# Reading a minibinder's interface with a MIP18 family-like protein

The starting design is a 91-residue minibinder that lays its first strand alongside a strand of its target, a MIP18 family-like domain-containing protein.

Target sequence: MTEERKIEQLGEKIVEVLKTIYDPEIPVDIYELGLVYDVFVNEDFDVKILMTLTSPNCPVAESLPMEVKEKVQSIDEVHETIVELTFDPPWNQDMMSEVAKLELGFL

Starting design: SNPSLLIMYEYTGYTEEKLEEFVEEYDAELATKEEMEEYAEELEALFAEEILERIDELGDDGKYYALEDEGGNEYFVLWEDGTLYRYVVEN

The two are predicted to dock like this:
């Protein structure tokens, strides 16, 4: 297995982990909600995740990014995990997947 | 019609020999800088401008490849002086 394929397999594992993490206010995982903006992985298996919250004043502003960091860091191959919050662009409902919109009754 | 997620991979120590192996393995085709800019401008990924920024940084000395896997996922590969950047568009 080439070095590139190993790193890409880690990227796939990261996405699967993100699908297990739920917003405490909206009962949908953060991946389907569109809260994950960007994922970076390097050859040393360092991971950076750029994410947002449904609101800048969300009371879980500290706990949700920490849960993301802890769960991604728990993947055996991962060396170091950094999670960054941004509100640029601000999240909106159109960032949700079609599946999430159906589950929440928007469609 | 939500924006696609861009996943970025960075590899250092990526020799020309490794690049040749990548080209053979993926049957990759070299693109011009201008072709890569056009491909990146057509993306509907939230942070696709990161690809354009990288192209500008690497310039005419960069080697650029755009490919699509059997599942229809798009890949942008940029290489310069031992560093390879791979961007995968999740659909």
């Amino acid at each position: 297995m080439t070095e590139e394929r190993k790193i890409e397999q880690l990227g796939e594992k990261i996405v699967e982990v993100l699908k297990t993490i739920y917003d405490p206010e909206i009962p949908v995982d953060i991946y389907e909600l569109g809260l994950v903006y960007d994922v970076f992985v390097n050859e040393d298996f360092d991971v950076k995740i750029l994410m947002t919250l449904t609101s800048p004043n969300c009371p879980v502003a500290e706990s949700l990014p920490m849960e993301v960091k802890e769960k991604v860091q728990s993947i055996d191959e991962v060396h170091e995990t950094i999670v960054e919050l941004t509100f640029d662009p601000p999240w909106n409902q159109d960032m949700m997947s079609e599946v999430a919109k159906l589950e929440l009754g928007f469609l | 019609s939500n924006p696609s997620l861009l996943i970025m991979y960075e590899y250092t120590g990526y020799t020309e020999e490794k690049l040749e192996e990548f080209v053979e393995e993926y049957d990759a085709e070299l693109a011009t800088k201008e072709e890569m800019e056009e491909y990146a401008e057509e993306l509907e990924a939230l942070f696709a401008e990161e690809i354009l920024e990288r192209i500008d940084e690497l310039g005419d000395d960069g080697k650029y490849y755009a490919l699509e896997d059997e599942g229809g996922n798009e890949y942008f590969v940029l290489w310069e002086d031992g560093t390879l950047y791979r961007y995968v568009v999740e659909n």

Binder M8 and E10 form backbone hydrogen bonds with target V39, V41 and E43, while binder L5, I7, Y9 and Y11 rest their side chains on the neighboring surface. Binder Y14 and R86 reach target E4 and E8, respectively, and the binder's third helix sets L46 and F47 against target Y37 and P89.

All structures and binding outcomes here come from computation, not from experiment. Each step mutates the reference, meaning the best design so far, and is compared with it.

## The paired strand

What does M8->P do in the middle of the binder's first strand?

It ranks far worse, and the variant cannot be placed reliably on the target. Binder M8 lies against target F40 and makes backbone hydrogen bonds with V39 and V41. Proline has no amide hydrogen and restricts the backbone, so it probably disrupts the strand pairing.

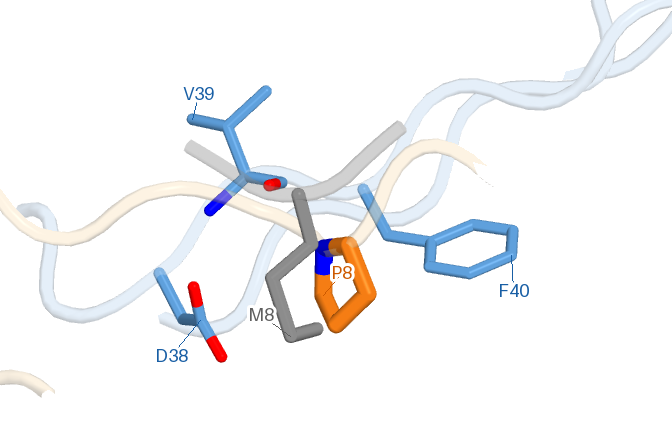
M8->P laid onto the reference pose near target D38, V39 and F40, with the old side chain gray, the new one orange and target residues blue. Dashes in these pictures mark polar contacts in a single prediction; the text counts only contacts that most of the models share.

How does the binder fare with L6->N + Y9->V?

Predicted binding is greatly reduced, and no dependable pose emerges. In the reference, binder L6 only grazes target D38 and V39, whereas binder Y9 spans target I7, E8, G11 and V41. Valine may be too short to cover that patch, and asparagine is a poor strand former, but either mutation could be responsible.

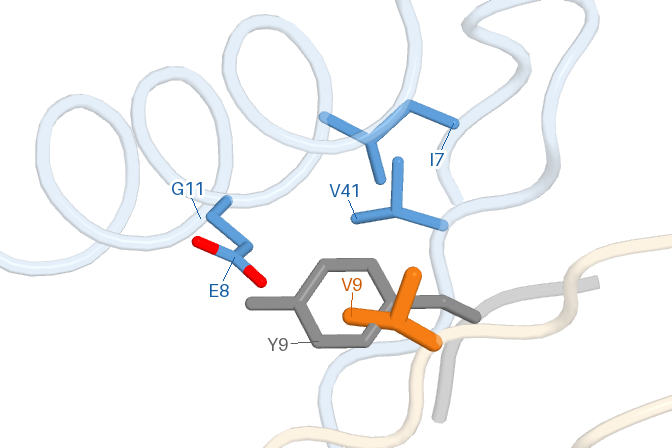
Y9->V beside target I7, E8, G11 and V41.

What follows from I7->S on the same binder strand?

The mutation is predicted to be strongly deleterious, leaving the binder's placement uncertain. Binder I7 sits against target V39, and a small polar serine likely cannot replace that hydrophobic contact. The starting design remains the reference.

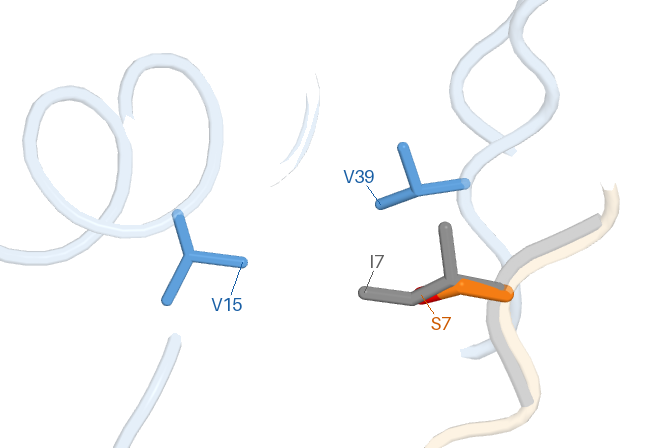
Binder I7->S near target V15 and V39.

## The target's acidic helix

Does K18->R in the binder's first helix change the ranking?

It ranks better and becomes the reference. Binder K18 has no consistent partner on the target, but R18 forms a salt bridge with target E4. Both residues are positive, so the gain plausibly comes from arginine's reach and its broad guanidinium group, which pairs well with a carboxylate.

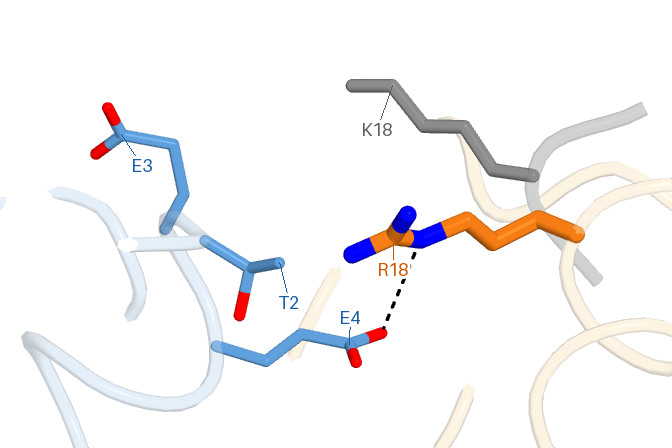
K18->R with target T2, E3 and E4.

What is the effect of Y11->L in the binder's first strand?

Predicted binding is improved, and leucine is carried forward. Binder Y11 contacts target E4 and I7 and hydrogen-bonds to E8. Leucine gives up that bond but keeps both packing partners and adds target E3. Elsewhere, binder L6 gains a backbone bond to target Y37, while binder P3 loses contact with target M95. The smaller side chain may let the strand settle differently against the helix.

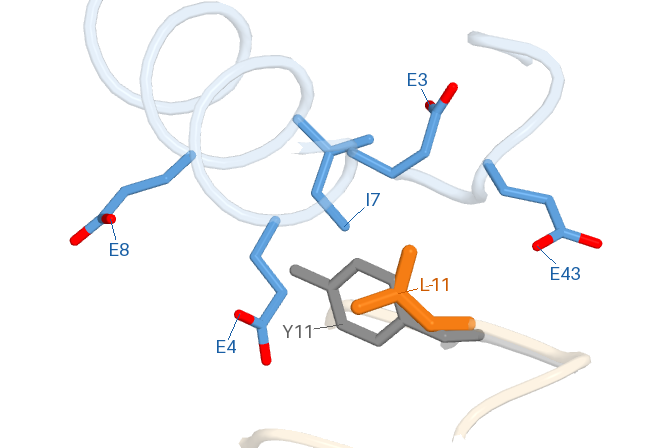
Y11->L among target E3, E4, I7, E8 and E43.

## The strand and its flanks

How does P3->G + E90->L, near the binder's two ends, compare?

The pair is predicted to be beneficial, and both mutations enter the reference. Binder P3 has no lasting contact, whereas G3 forms a backbone hydrogen bond with target M95, perhaps helped by glycine's flexibility. Binder position 90 only skims target V15 and Y31 with either side chain. Binder L11 also gains contact with target E43 and binder E25 forms a salt bridge with target R5, although the bond from binder L6 to target Y37 disappears. Neither mutation can be credited alone.

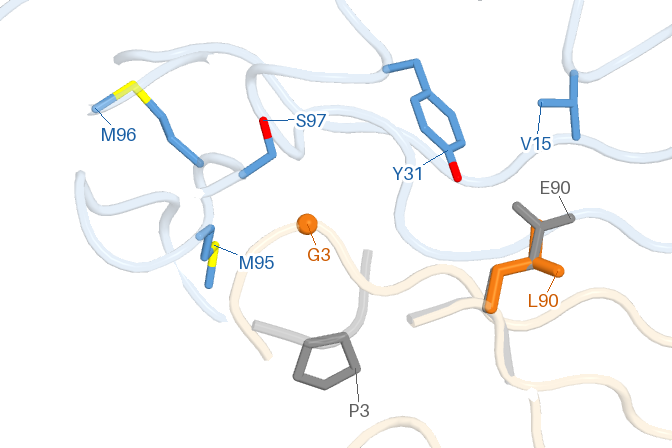
P3->G + E90->L, with the old binder laid onto the new pose, near target V15, Y31, M95, M96 and S97.

What happens with L46->Y in the binder's third helix?

The design ranks worse, so L46 stays. Both side chains lie against target Y37 and P89, so the ring adds no partner. Binder L6 regains its bond to target Y37 but leaves D38, and the recently gained contacts with target E43 and R5 are lost. Tyrosine may shift how the binder sits.

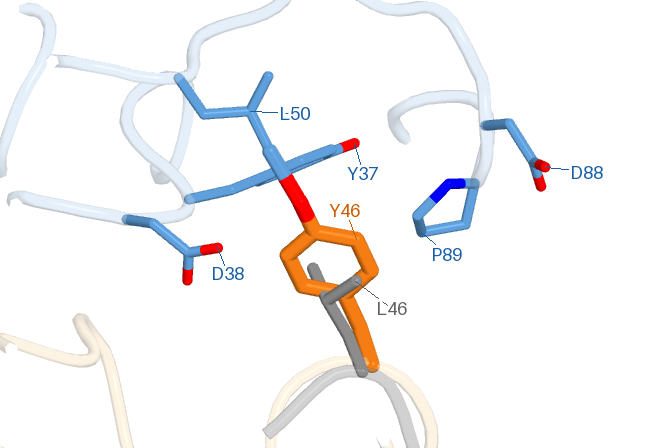
L46->Y beside target Y37, D38, L50, D88 and P89.

How does M8->P behave in the updated reference?

Predicted binding is again sharply reduced, with no trustworthy pose. Here binder M8 touches target D38 and F40 and still bonds through its backbone to V39 and V41. Gains elsewhere apparently cannot offset a proline within the pairing.

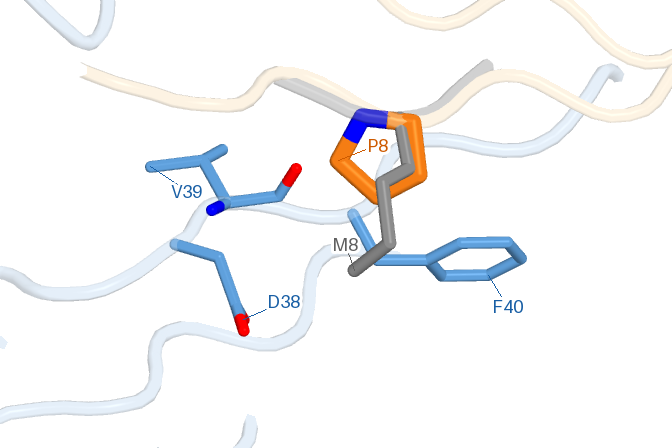
M8->P laid onto the reference pose alongside target D38, V39 and F40.

Where does N73->D + R86->L, in the binder's third and fourth strands, rank?

It ranks better, and both mutations are kept. Binder position 73 makes no stable target contact before or after. Binder R86 has a salt bridge with target E8, which L86 replaces with packing, while binder Y26 gains a hydrogen bond to that glutamate. Target E8 may be well served by one partner for its carbon chain and another for its carboxylate, though the two mutations are not separated.

Binder N2 also gains a backbone bond to target M95, and binder I7 replaces Y9 against target G11. Binder L5 and L6 lose packing with target V39 and D38, respectively.

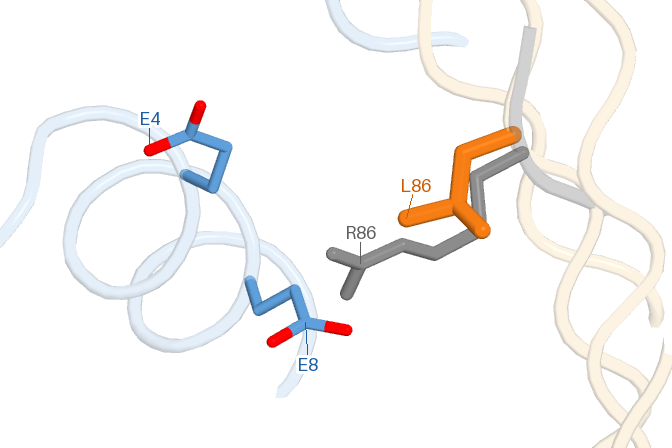
R86->L with target E4 and E8.

What comes of L5->V + L11->I in the binder's first strand?

Together they are predicted to be strongly deleterious, and both leucines stay. Binder L5 reaches target Y31, V36 and D38, but the shorter valine misses D38. At binder position 11, isoleucine keeps target I7 and trades E43 for E3 and E4. Binder Y26 and L86 both stop packing against target E8, despite gains between binder G3 and target M95 and between binder L6 and target D38. Branching next to the backbone may alter the fit at either mutated site.

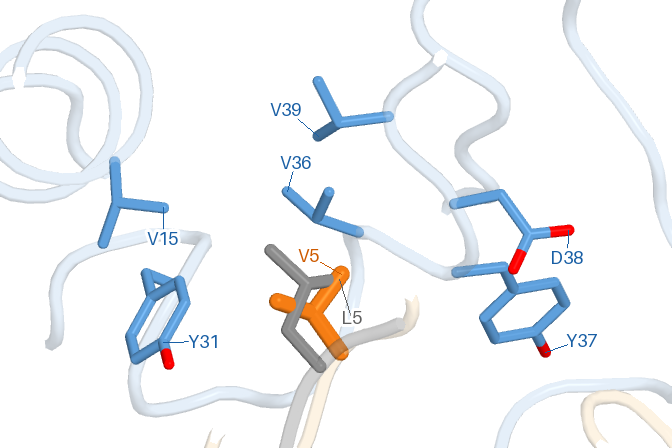
L5->V among target V15, Y31, V36, Y37, D38 and V39.

## Around the rim

How does the binder respond to Y14->V + L46->M?

Predicted binding is reduced, and the pair is dropped. Binder Y14 both packs against and hydrogen-bonds to target E4, which valine scarcely reaches. Binder M46 keeps leucine's partners, target Y37 and P89. Near the binder's N-terminus, G3 takes over the bond to target M95, N2 bonds instead to target K101, and L5 gains target V39. Losing tyrosine's hold on target E4 is a plausible cause, but methionine may contribute.

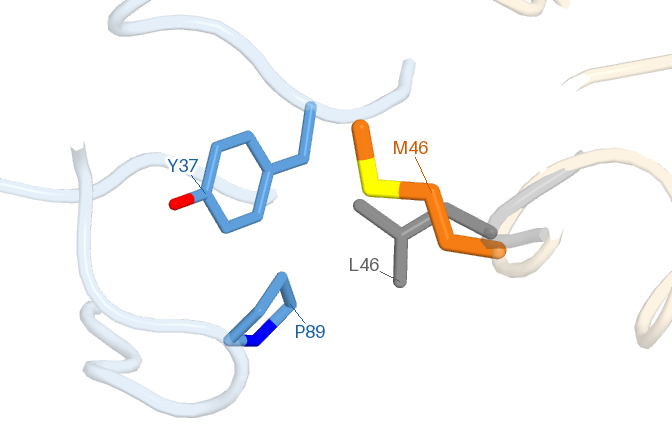
L46->M beside target Y37 and P89.

What does F47->R do on the binder's third helix?

It ranks far worse. Binder F47 now only brushes target Y37, while arginine hydrogen-bonds to that residue's backbone. Binder L5 gains target V39, but binder N2 loses its bond to target M95. These changes hardly explain so large a drop, though phenylalanine may support the binder's own fold.

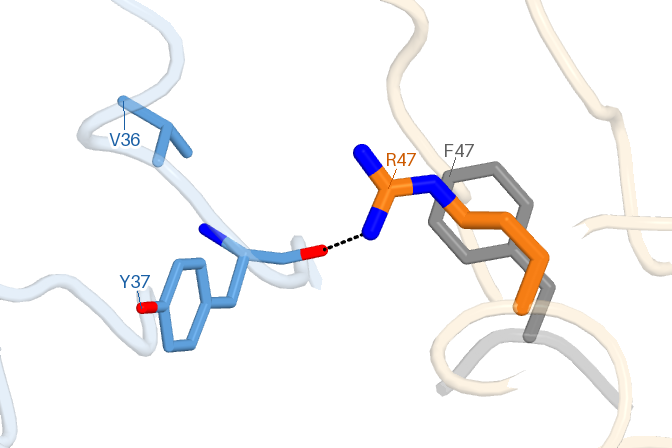
F47->R near target V36 and Y37.

What is the result of L90->P in the binder's fourth strand?

Predicted binding is greatly reduced. Binder L90 lightly touches target V15 and Y31, and proline retains only the slight contact with Y31. Binder N2, I7 and L86 lose their respective contacts with target M95, G11 and E8, while binder L6, Y9 and L11 gain target Y37, G11 and E4. Such scattered changes suggest that proline distorts the sheet supporting the interface.

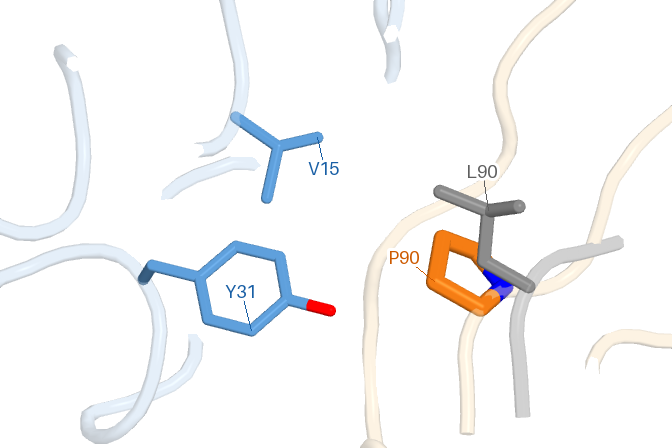
L90->P with target V15 and Y31.

How does G3->Y play out in the binder's opening loop?

It is predicted to be highly deleterious. In this reference, binder G3 merely skirts target Y31, M95, M96 and S97. Tyrosine packs against target M95, but binder N2 loses its backbone bond there. Binder Y9 and F47 gain packing, while binder L11 and L86 lose target I7 and E8. The loop may need a small, flexible residue at this position.

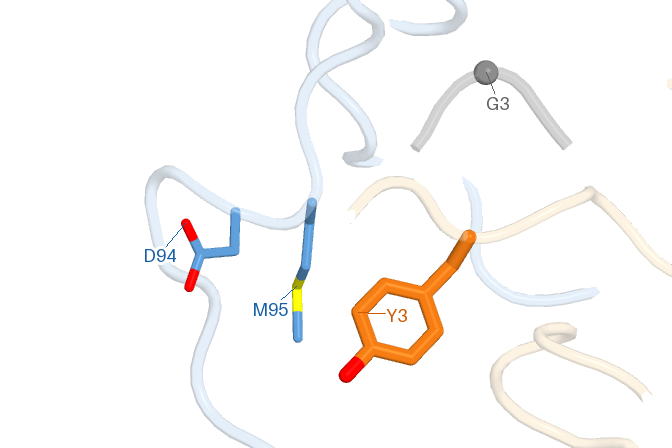
G3->Y, with the old binder laid onto the new pose, beside target D94 and M95.

## Across the binder's sheet

What difference does L6->I make in the binder's first strand?

The variant ranks far worse, and leucine is retained. Binder L6 has a backbone hydrogen bond with target V39, whereas isoleucine makes only glancing contact with target D38 and V39. The bond from binder N2 to target M95 also goes, although binder L5 and F47 gain target V39 and Y37. Isoleucine's branch may nudge the backbone away from its pairing geometry.

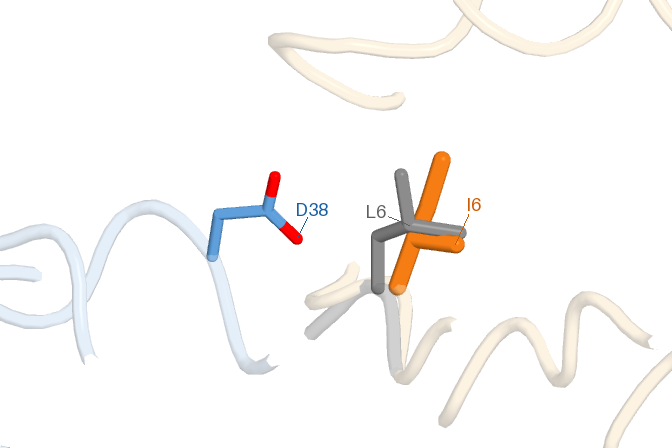
L6->I next to target D38.

What does Y75->K bring to the binder's third strand?

It is predicted to be neutral, so the reference stands. Binder Y75 hardly meets target E8, while lysine forms a salt bridge with it. The new attraction may be offset by the cost of shedding water, or add little where binder Y26 and L86 already engage that glutamate.

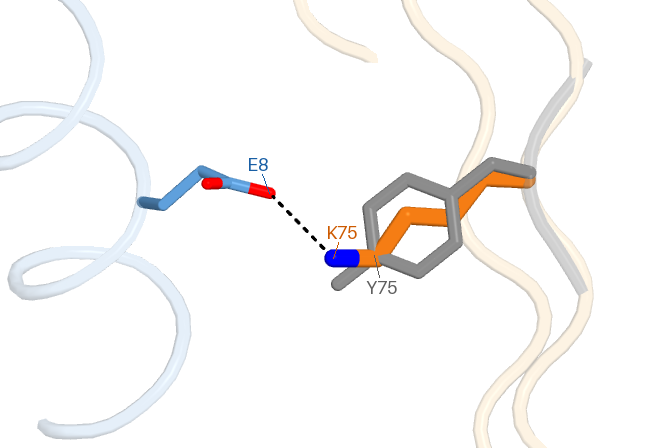
Y75->K next to target E8.

## The whole interface

The best design carries P3->G + Y11->L + K18->R + N73->D + R86->L + E90->L. It ranks far better than the start, and its interface is predicted with confidence.

Final design: SNGSLLIMYELTGYTEERLEEFVEEYDAELATKEEMEEYAEELEALFAEEILERIDELGDDGKYYALEDEGGDEYFVLWEDGTLYLYVVLN

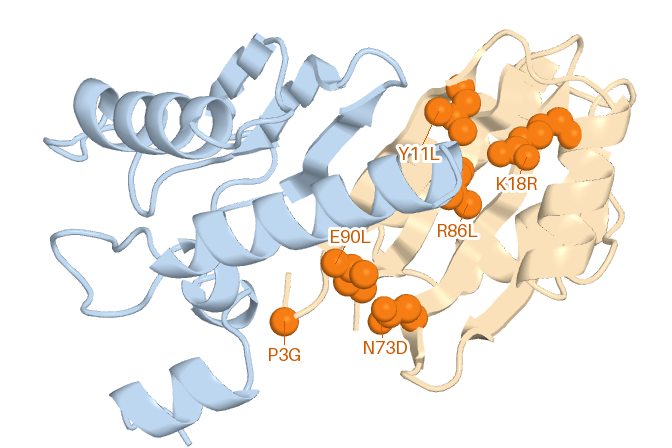
The final complex, with the target pale blue, the binder pale orange and side chains that differ from the start as orange spheres.

The predictions favor a regular binder strand whose L6, M8, E10 and T12 hydrogen-bond along target V39, V41 and E43. Its side chains should be hydrophobic and well fitted: binder L5 against target Y31 and V36, binder I7 against target V39, and binder Y9 and L11 against target I7.

Along the target's first helix, the favored design mixes polar bonds with packing. Binder Y14 and R18 meet target E4, binder E25 meets target R5, and binder Y26 and L86 meet target E8. At the rim, it keeps a flexible binder G3 beside the bond from binder N2 to target M95, and hydrophobic binder L46 and F47 near target Y37.

The predictions argue against proline at binder positions 8 and 90, serine at 7, tyrosine at 3 or 46, and arginine at 47. Even swapping a first-strand leucine for a beta-branched residue can be costly, and an added salt bridge or hydrogen bond does not by itself ensure better predicted binding.